Edits to a minibinder against a Coriobacteriia HTH protein

An arginine on a loop of the target, ringed by acidic side chains from the starting binder, was the most distinctive residue of this site. The target was an HTH cro/C1-type domain-containing protein from Coriobacteriia, and the design was a 77-residue minibinder. Nothing was measured in a lab: every structure was predicted, and every effect was judged by computation.

Target sequence: MTRNNIASERVRLGMSQQDLADKLNVSRDSVKDWESGETAIRSSKLVEMADIFGCSLDYLMARTPERILRCAVA

Starting binder: SELEDFLDRIAELHRAGLTKEQFFEAVREQAEEHPKYKEAVDTFIYILDNGVPYDKDEDPKDIAKVFETIVKDYEAR

In silico complex, binder last:
Amino acid sequence: MTRNNIASERVRLGMSQQDLADKLNVSRDSVKDWESGETAIRSSKLVEMADIFGCSLDYLMARTPERILRCAVA
Amino acid sequence: SELEDFLDRIAELHRAGLTKEQFFEAVREQAEEHPKYKEAVDTFIYILDNGVPYDKDEDPKDIAKVFETIVKDYEAR
Repeated sequence: MTRNNIASERVRLGMSQQDLADKLNVSRDSVKDWESGETAIRSSKLVEMADIFGCSLDYLMARTPERILRCAVA
Repeated sequence: SELEDFLDRIAELHRAGLTKEQFFEAVREQAEEHPKYKEAVDTFIYILDNGVPYDKDEDPKDIAKVFETIVKDYEAR
């Protein structure tokens, strides 16, 4: 089971699971399964979600707890 | 460009049908020649090992796009 920040980012944008599914052209069940960490995510959809949310892939996949918005700080 | 060469190599390695372990080892070897991408490679391997399938159904260019996205995440200012 893979941890990720898909649900938290979707909610941050005020999107329902159906809203995200429509944007990605997938079923709501696919979004639900991804958010639970039960199902692997095709690479193209992962990139699309990162673009939609405006967050880094490492944050999206919970490698880092820090939500970085592409602000580089030394 | 250095990035384009790296992306082409990733796609080539995926297309070659390597095992996941062999693929990761080859990508790490590429990073030895391109130290600026070391952190991006670590993240790339993490993501492919933890949530993205490594199989023939993935398009090599889409796999390379994951790496490109990670690099751009680190280069954003």

That arginine, Arg42, formed salt bridges with Asp55, Asp57 and Glu58 in the binder loop joining helices 3 and 4. Binder Ile47, Thr69 and Ile70 gathered around target Leu57, while helix 3 lay against target Arg63. Each round edited the baseline, meaning the best design so far. Edited positions always belong to the binder.

Round 1 changed isoleucine 63 to alanine and threonine 69 to serine, with a neutral predicted effect. On helix 4, position 63 still only grazed target Ser43, and Ser69 kept the contact with target Leu57, suggesting that threonine's methyl group was dispensable. Binder Asp62 gained contact with target Ser44, while binder Lys65 left target Val47.

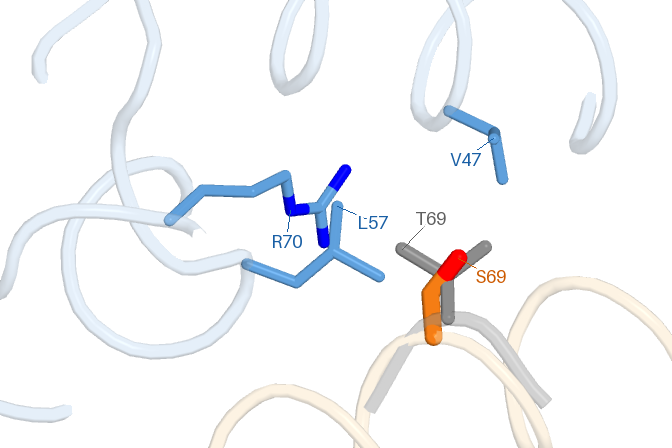
Threonine 69 to serine near target Val47, Leu57 and Arg70, with the old side chain gray, the new one orange and target residues blue. In every panel, a dashed line is a polar contact in that particular model; the text goes by what most predictions agree on, which may be fewer bonds.

Round 2 tried threonine 43 to tyrosine with isoleucine 70 to methionine, and the predicted effect was strongly negative. Thr43 on helix 3 had rested against target Asp58 and Arg63, and Ile70 on helix 4 against target Leu57. Afterward the binder could not be placed reliably. A bulky ring or a longer side chain may have crowded this surface, but neither edit was isolated.

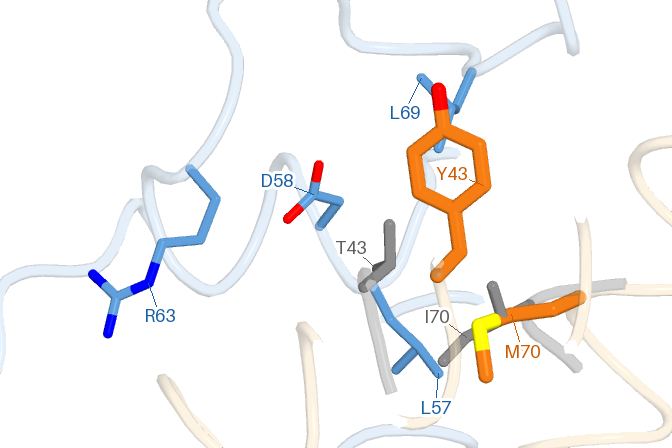
Threonine 43 to tyrosine and isoleucine 70 to methionine, with target Leu57, Asp58, Arg63 and Leu69.

In round 3, aspartate 42 to serine and tyrosine 46 to valine left the prediction essentially unchanged. On helix 3, position 42 lost its faint contact with target Arg63, while Val46 still leaned on that arginine, so the aromatic ring appeared unnecessary. Binder Thr43 drew away from target Asp58 and Arg63.

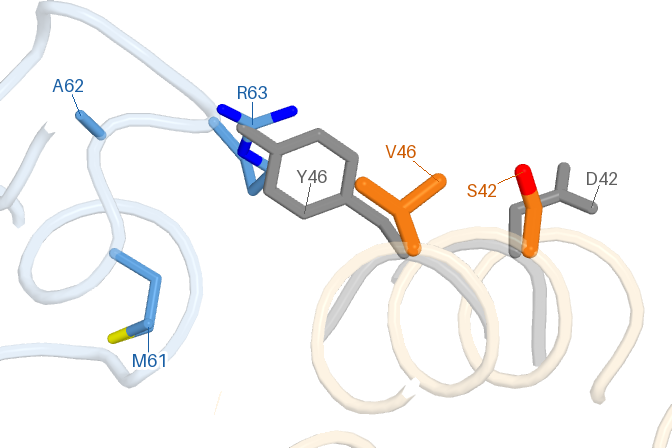
Tyrosine 46 to valine and aspartate 42 to serine, with target Met61, Ala62 and Arg63.

Asparagine 50 to histidine, in round 4, had a neutral predicted effect. This loop position hydrogen-bonded to target Thr2 through its backbone before and after, which probably explains why the side chain could vary. Binder Asp73 lost its salt bridge to target Arg70 at no evident cost.

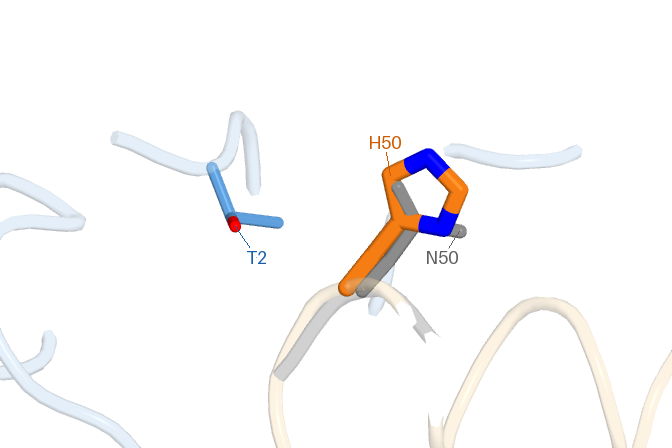
Asparagine 50 to histidine beside target Thr2.

Round 5 paired aspartate 62 to glutamate with threonine 69 to tryptophan, for a large negative predicted effect. On helix 4, Asp62 had skimmed target Ser43 and Ser44, and Thr69 had sat against target Leu57. No dependable arrangement of the complex remained. The indole plausibly did not fit beside that leucine, although the longer acid may have contributed.

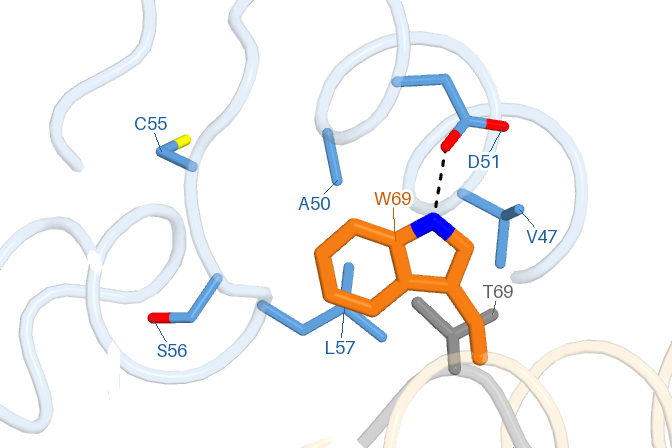
Threonine 69 to tryptophan among target Val47, Ala50, Asp51 and Leu57.

For aspartate 42 to tryptophan, in round 6, the predicted effect was neutral. Both side chains only brushed target Arg63, so this helix 3 position seemed peripheral enough to accept a very different size and charge.

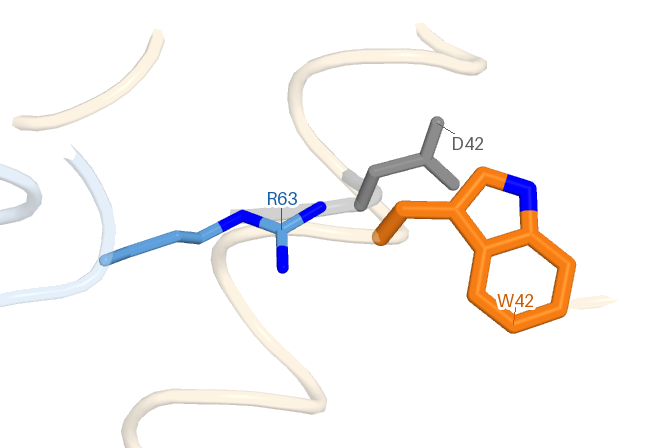
Aspartate 42 to tryptophan near target Arg63.

Round 7 changed aspartate 55 to alanine and glutamate 58 to serine, and the predicted effect was negative. Both loop positions lost their salt bridges to target Arg42, and position 58 also lost its hydrogen bonds to target Ser43. Binder Pro53 and Asp57 let go of the arginine too, suggesting that the removed acids had held the loop in place. A new contact between binder Val52 and target Leu46 did not compensate.

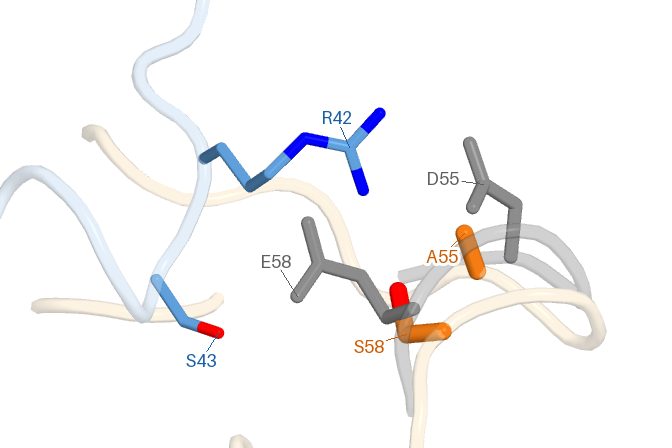
Glutamate 58 to serine and aspartate 55 to alanine, with target Arg42 and Ser43.

Proline 53 to glutamate came out neutral in the round 8 prediction. The loop proline had lain against target Ala40 and Arg42. Glutamate, which has the backbone NH that proline lacks, instead made a backbone-to-backbone hydrogen bond with target Ile41. That gain may have been offset as binder Asn50, Asp57 and Asp73 lost their bonds to target Thr2, Arg42 and Arg70, respectively.

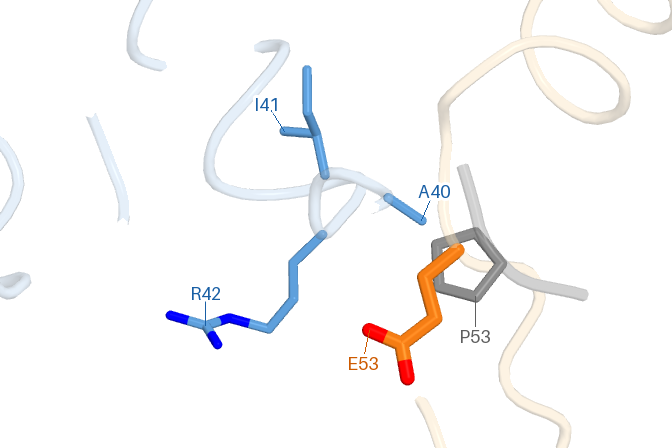
Proline 53 to glutamate beside target Ala40, Ile41 and Arg42.

Round 9 combined glutamate 58 to histidine with alanine 76 to aspartate, giving a negative predicted effect. Histidine kept the packing against target Arg42 and the hydrogen bonds to target Ser43, but the salt bridges from binder positions 57 and 58 disappeared. Position 76 on helix 4 had no lasting target contact in either form, so the lost charge at 58 was the likelier cause.

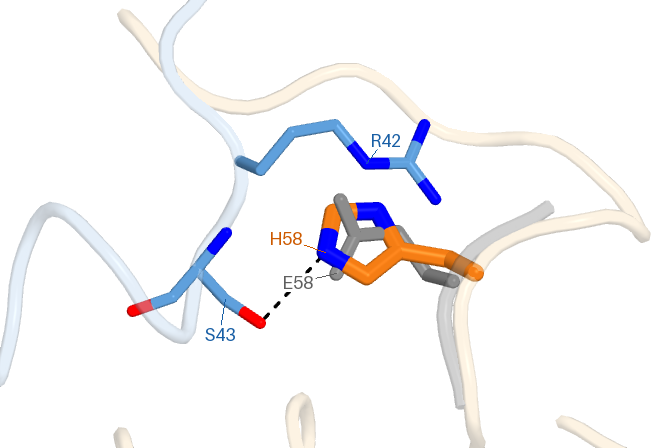
Glutamate 58 to histidine with target Arg42 and Ser43.

In round 10, proline 53 to threonine had a neutral predicted effect. Like glutamate, threonine traded the ring's packing for a backbone hydrogen bond with target Ile41, and binder Asn50 and Asp57 again lost their bonds. The exchange therefore seemed to follow from removing proline, more than from the choice of replacement.

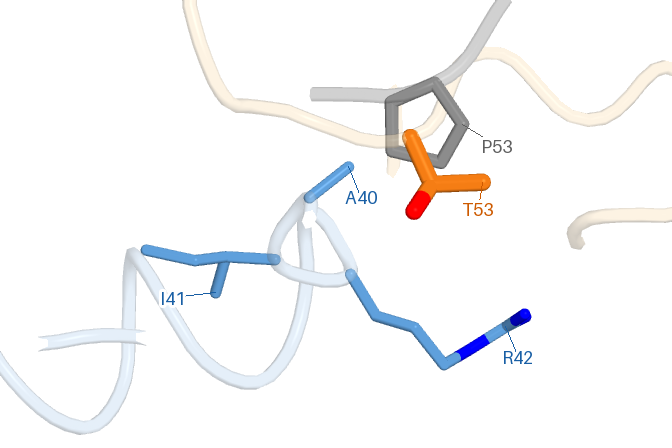
Proline 53 to threonine beside target Ala40, Ile41 and Arg42.

Round 11 changed aspartate 57 to asparagine, and the prediction hardly moved. The salt bridge with target Arg42 faded to a glancing touch. This loop charge appeared expendable while binder Asp55 and Glu58 remained.

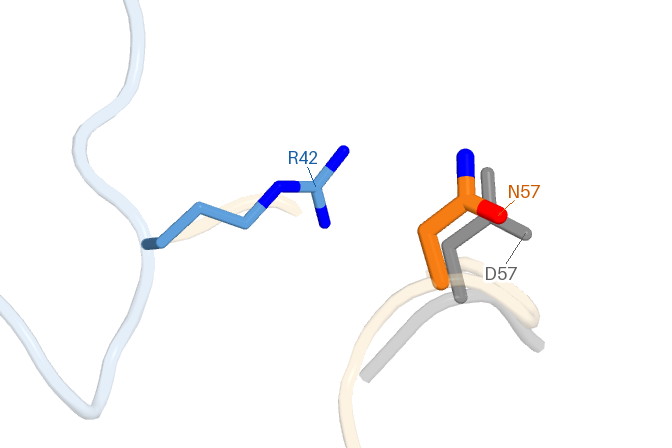
Aspartate 57 to asparagine near target Arg42.

Glycine 51 to phenylalanine and isoleucine 63 to methionine, in round 12, together had a neutral predicted effect. Phe51 kept the loop's backbone hydrogen bond with target Ile41 and added packing against target Thr2 and Met61, perhaps balanced by the lost bond from binder Asn50. Met63 scarcely reached target Ser43, and binder Asp62 again settled against target Ser44.

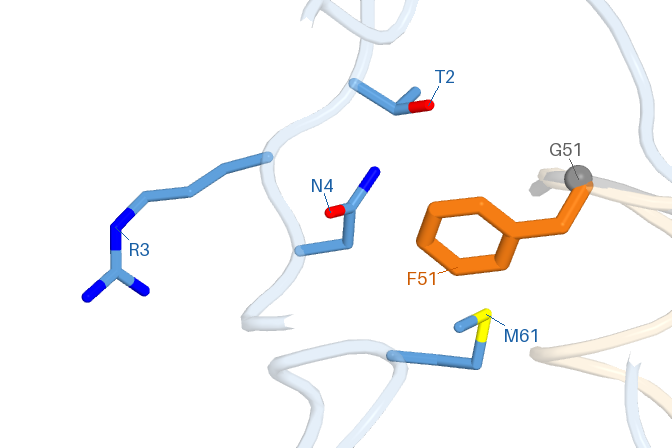
Glycine 51 to phenylalanine with target Thr2, Arg3, Asn4 and Met61.

Round 13 made tyrosine 46 to phenylalanine and aspartate 73 to isoleucine; the predicted effect was sharply negative. Tyr46 had rested on target Arg63. Asp73, on helix 4, had touched target Ser56, hydrogen-bonded to the backbone of target Leu57 and paired with target Arg70. The edited binder had no trustworthy placement. Since position 46 had tolerated valine, a branched hydrophobic group in the polar site at 73 was the stronger suspect, though unproven.

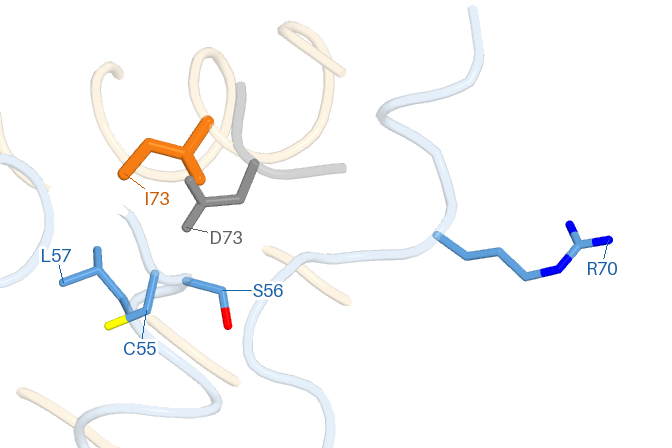
Aspartate 73 to isoleucine among target Cys55, Ser56, Leu57 and Arg70.

With aspartate 73 to serine, in round 14, the predicted effect was neutral. Serine gave up the aspartate's bonds and only grazed target Ser56 and Arg70. Binder Tyr74 gained a hydrogen bond to target Asp58, while binder Thr43 left target Arg63. Lost charge at 73 alone thus seemed unlikely to explain round 13.

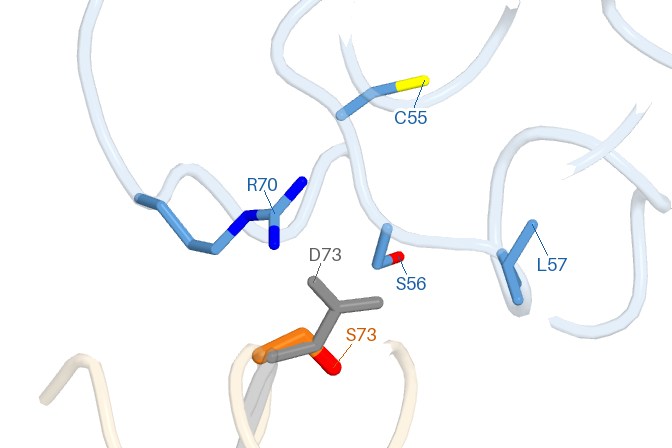
Aspartate 73 to serine among target Cys55, Ser56, Leu57 and Arg70.

Round 15 tried aspartate 55 to serine and glutamate 58 to aspartate, with a negative predicted effect. Neither new side chain held on to the target, and binder Pro53 and Asp57 again parted from target Arg42. Aspartate kept the charge at 58 but, being a methylene shorter, may have lacked the reach to engage target Arg42 and Ser43. Its share could not be separated from the loss of the acid at 55.

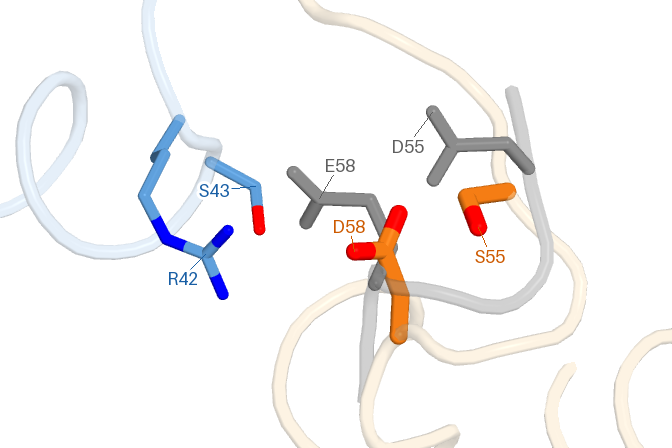
Glutamate 58 to aspartate and aspartate 55 to serine, with target Arg42 and Ser43.

In round 16, isoleucine 63 to valine had a positive predicted effect and became part of the baseline. The smaller helix 4 residue still only brushed target Ser43. Binder Asp62 gained contact with target Ser44, but it had also done so in the neutral rounds carrying alanine or methionine at 63. The contacts did not explain the gain.

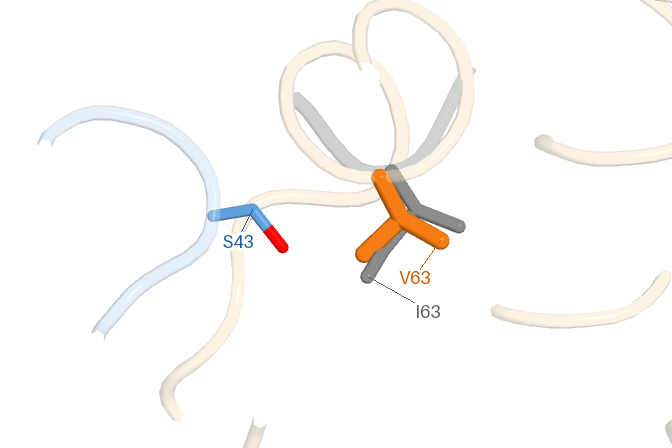
Isoleucine 63 to valine near target Ser43.

Round 17 changed glutamate 58 to arginine, and the predicted effect was strongly negative. The salt bridge to target Arg42 and the hydrogen bonds to target Ser43 gave way to a marginal touch on the serine. Binder Pro53, Asp55 and Asp57 all lost their hold on target Arg42 as well, consistent with like charges pushing the loop away.

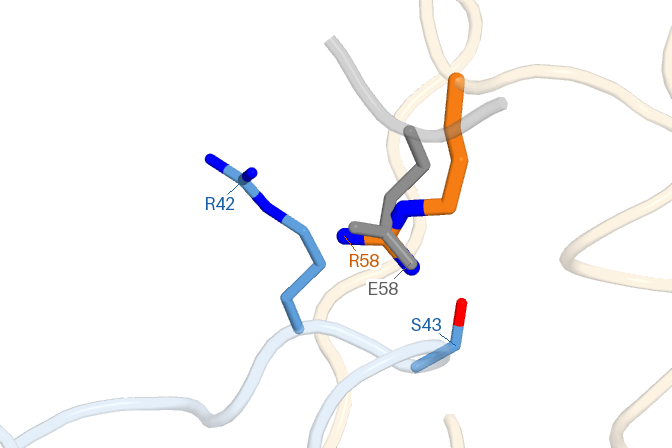
Glutamate 58 to arginine with target Arg42 and Ser43.

Tyrosine 46 to aspartate and aspartate 57 to glutamine, in round 18, gave a positive predicted effect, and both joined Val63 in the baseline. Asp46 replaced packing against target Arg63 with a salt bridge, while Gln57 exchanged a salt bridge to target Arg42 for a hydrogen bond. Binder Asn50 lost its bond to target Thr2. The new charge pair was a plausible source of the gain, but neither edit was tried alone.

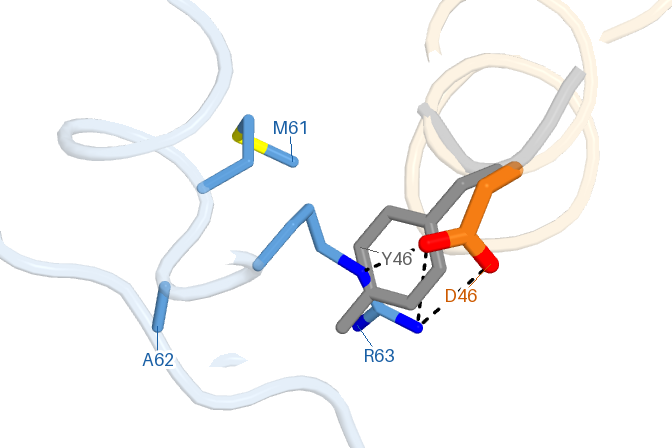
Tyrosine 46 to aspartate with target Met61, Ala62 and Arg63.

Round 19 paired glutamine 30 to arginine with proline 53 to glutamate, for a negative predicted effect. Position 30 on helix 2 made no stable target contact either way. Pro53 had lain along target Ala40, Ile41 and Arg42, and glutamate swapped the isoleucine packing for a backbone hydrogen bond. Binder Thr43 and Ile47 gained contact with target Arg63, but binder Gln57 lost its bond to target Arg42, and binder Glu58 lost its packing there and a hydrogen bond to target Ser43. Because the same proline edit had been neutral in round 8, either the changed baseline or binder Arg30 may have been responsible.

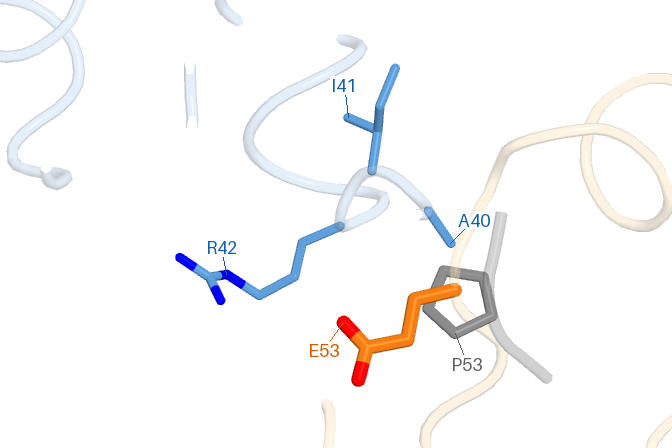
Proline 53 to glutamate with target Ala40, Ile41 and Arg42.

The best design came from round 18 and carried tyrosine 46 to aspartate, aspartate 57 to glutamine and isoleucine 63 to valine. It was predicted to improve on the start, and its interface was modelled with confidence.

Final binder: SELEDFLDRIAELHRAGLTKEQFFEAVREQAEEHPKYKEAVDTFIDILDNGVPYDKQEDPKDVAKVFETIVKDYEAR

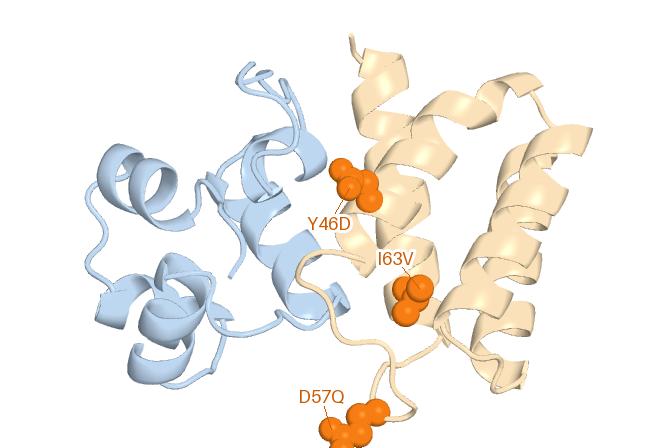
The whole final complex, with the target pale blue, the binder pale orange and side chains that differ from the start as orange spheres.

Above all, the predictions favored an acidic binder loop around target Arg42, with glutamate at 58 reaching both that arginine and target Ser43, supported by aspartate at 55. Position 57 could be an uncharged amide, the backbone at 51 paired with target Ile41, and proline was the safer choice at 53. Binder Ile47, Thr69 and Ile70 covered target Leu57 with modestly sized side chains. Aspartate at 46, facing target Arg63, was favored together with glutamine at 57, and valine was favored at 63 for unclear reasons. Position 73 suited a small polar residue, either aspartate or serine.

The predictions argued most clearly against a positive charge at binder position 58, and every design that replaced that glutamate fared worse. More tentatively, since these edits came in pairs, they argued against bulkier or longer side chains at 43, 69 and 70, and against a hydrophobic residue at 73.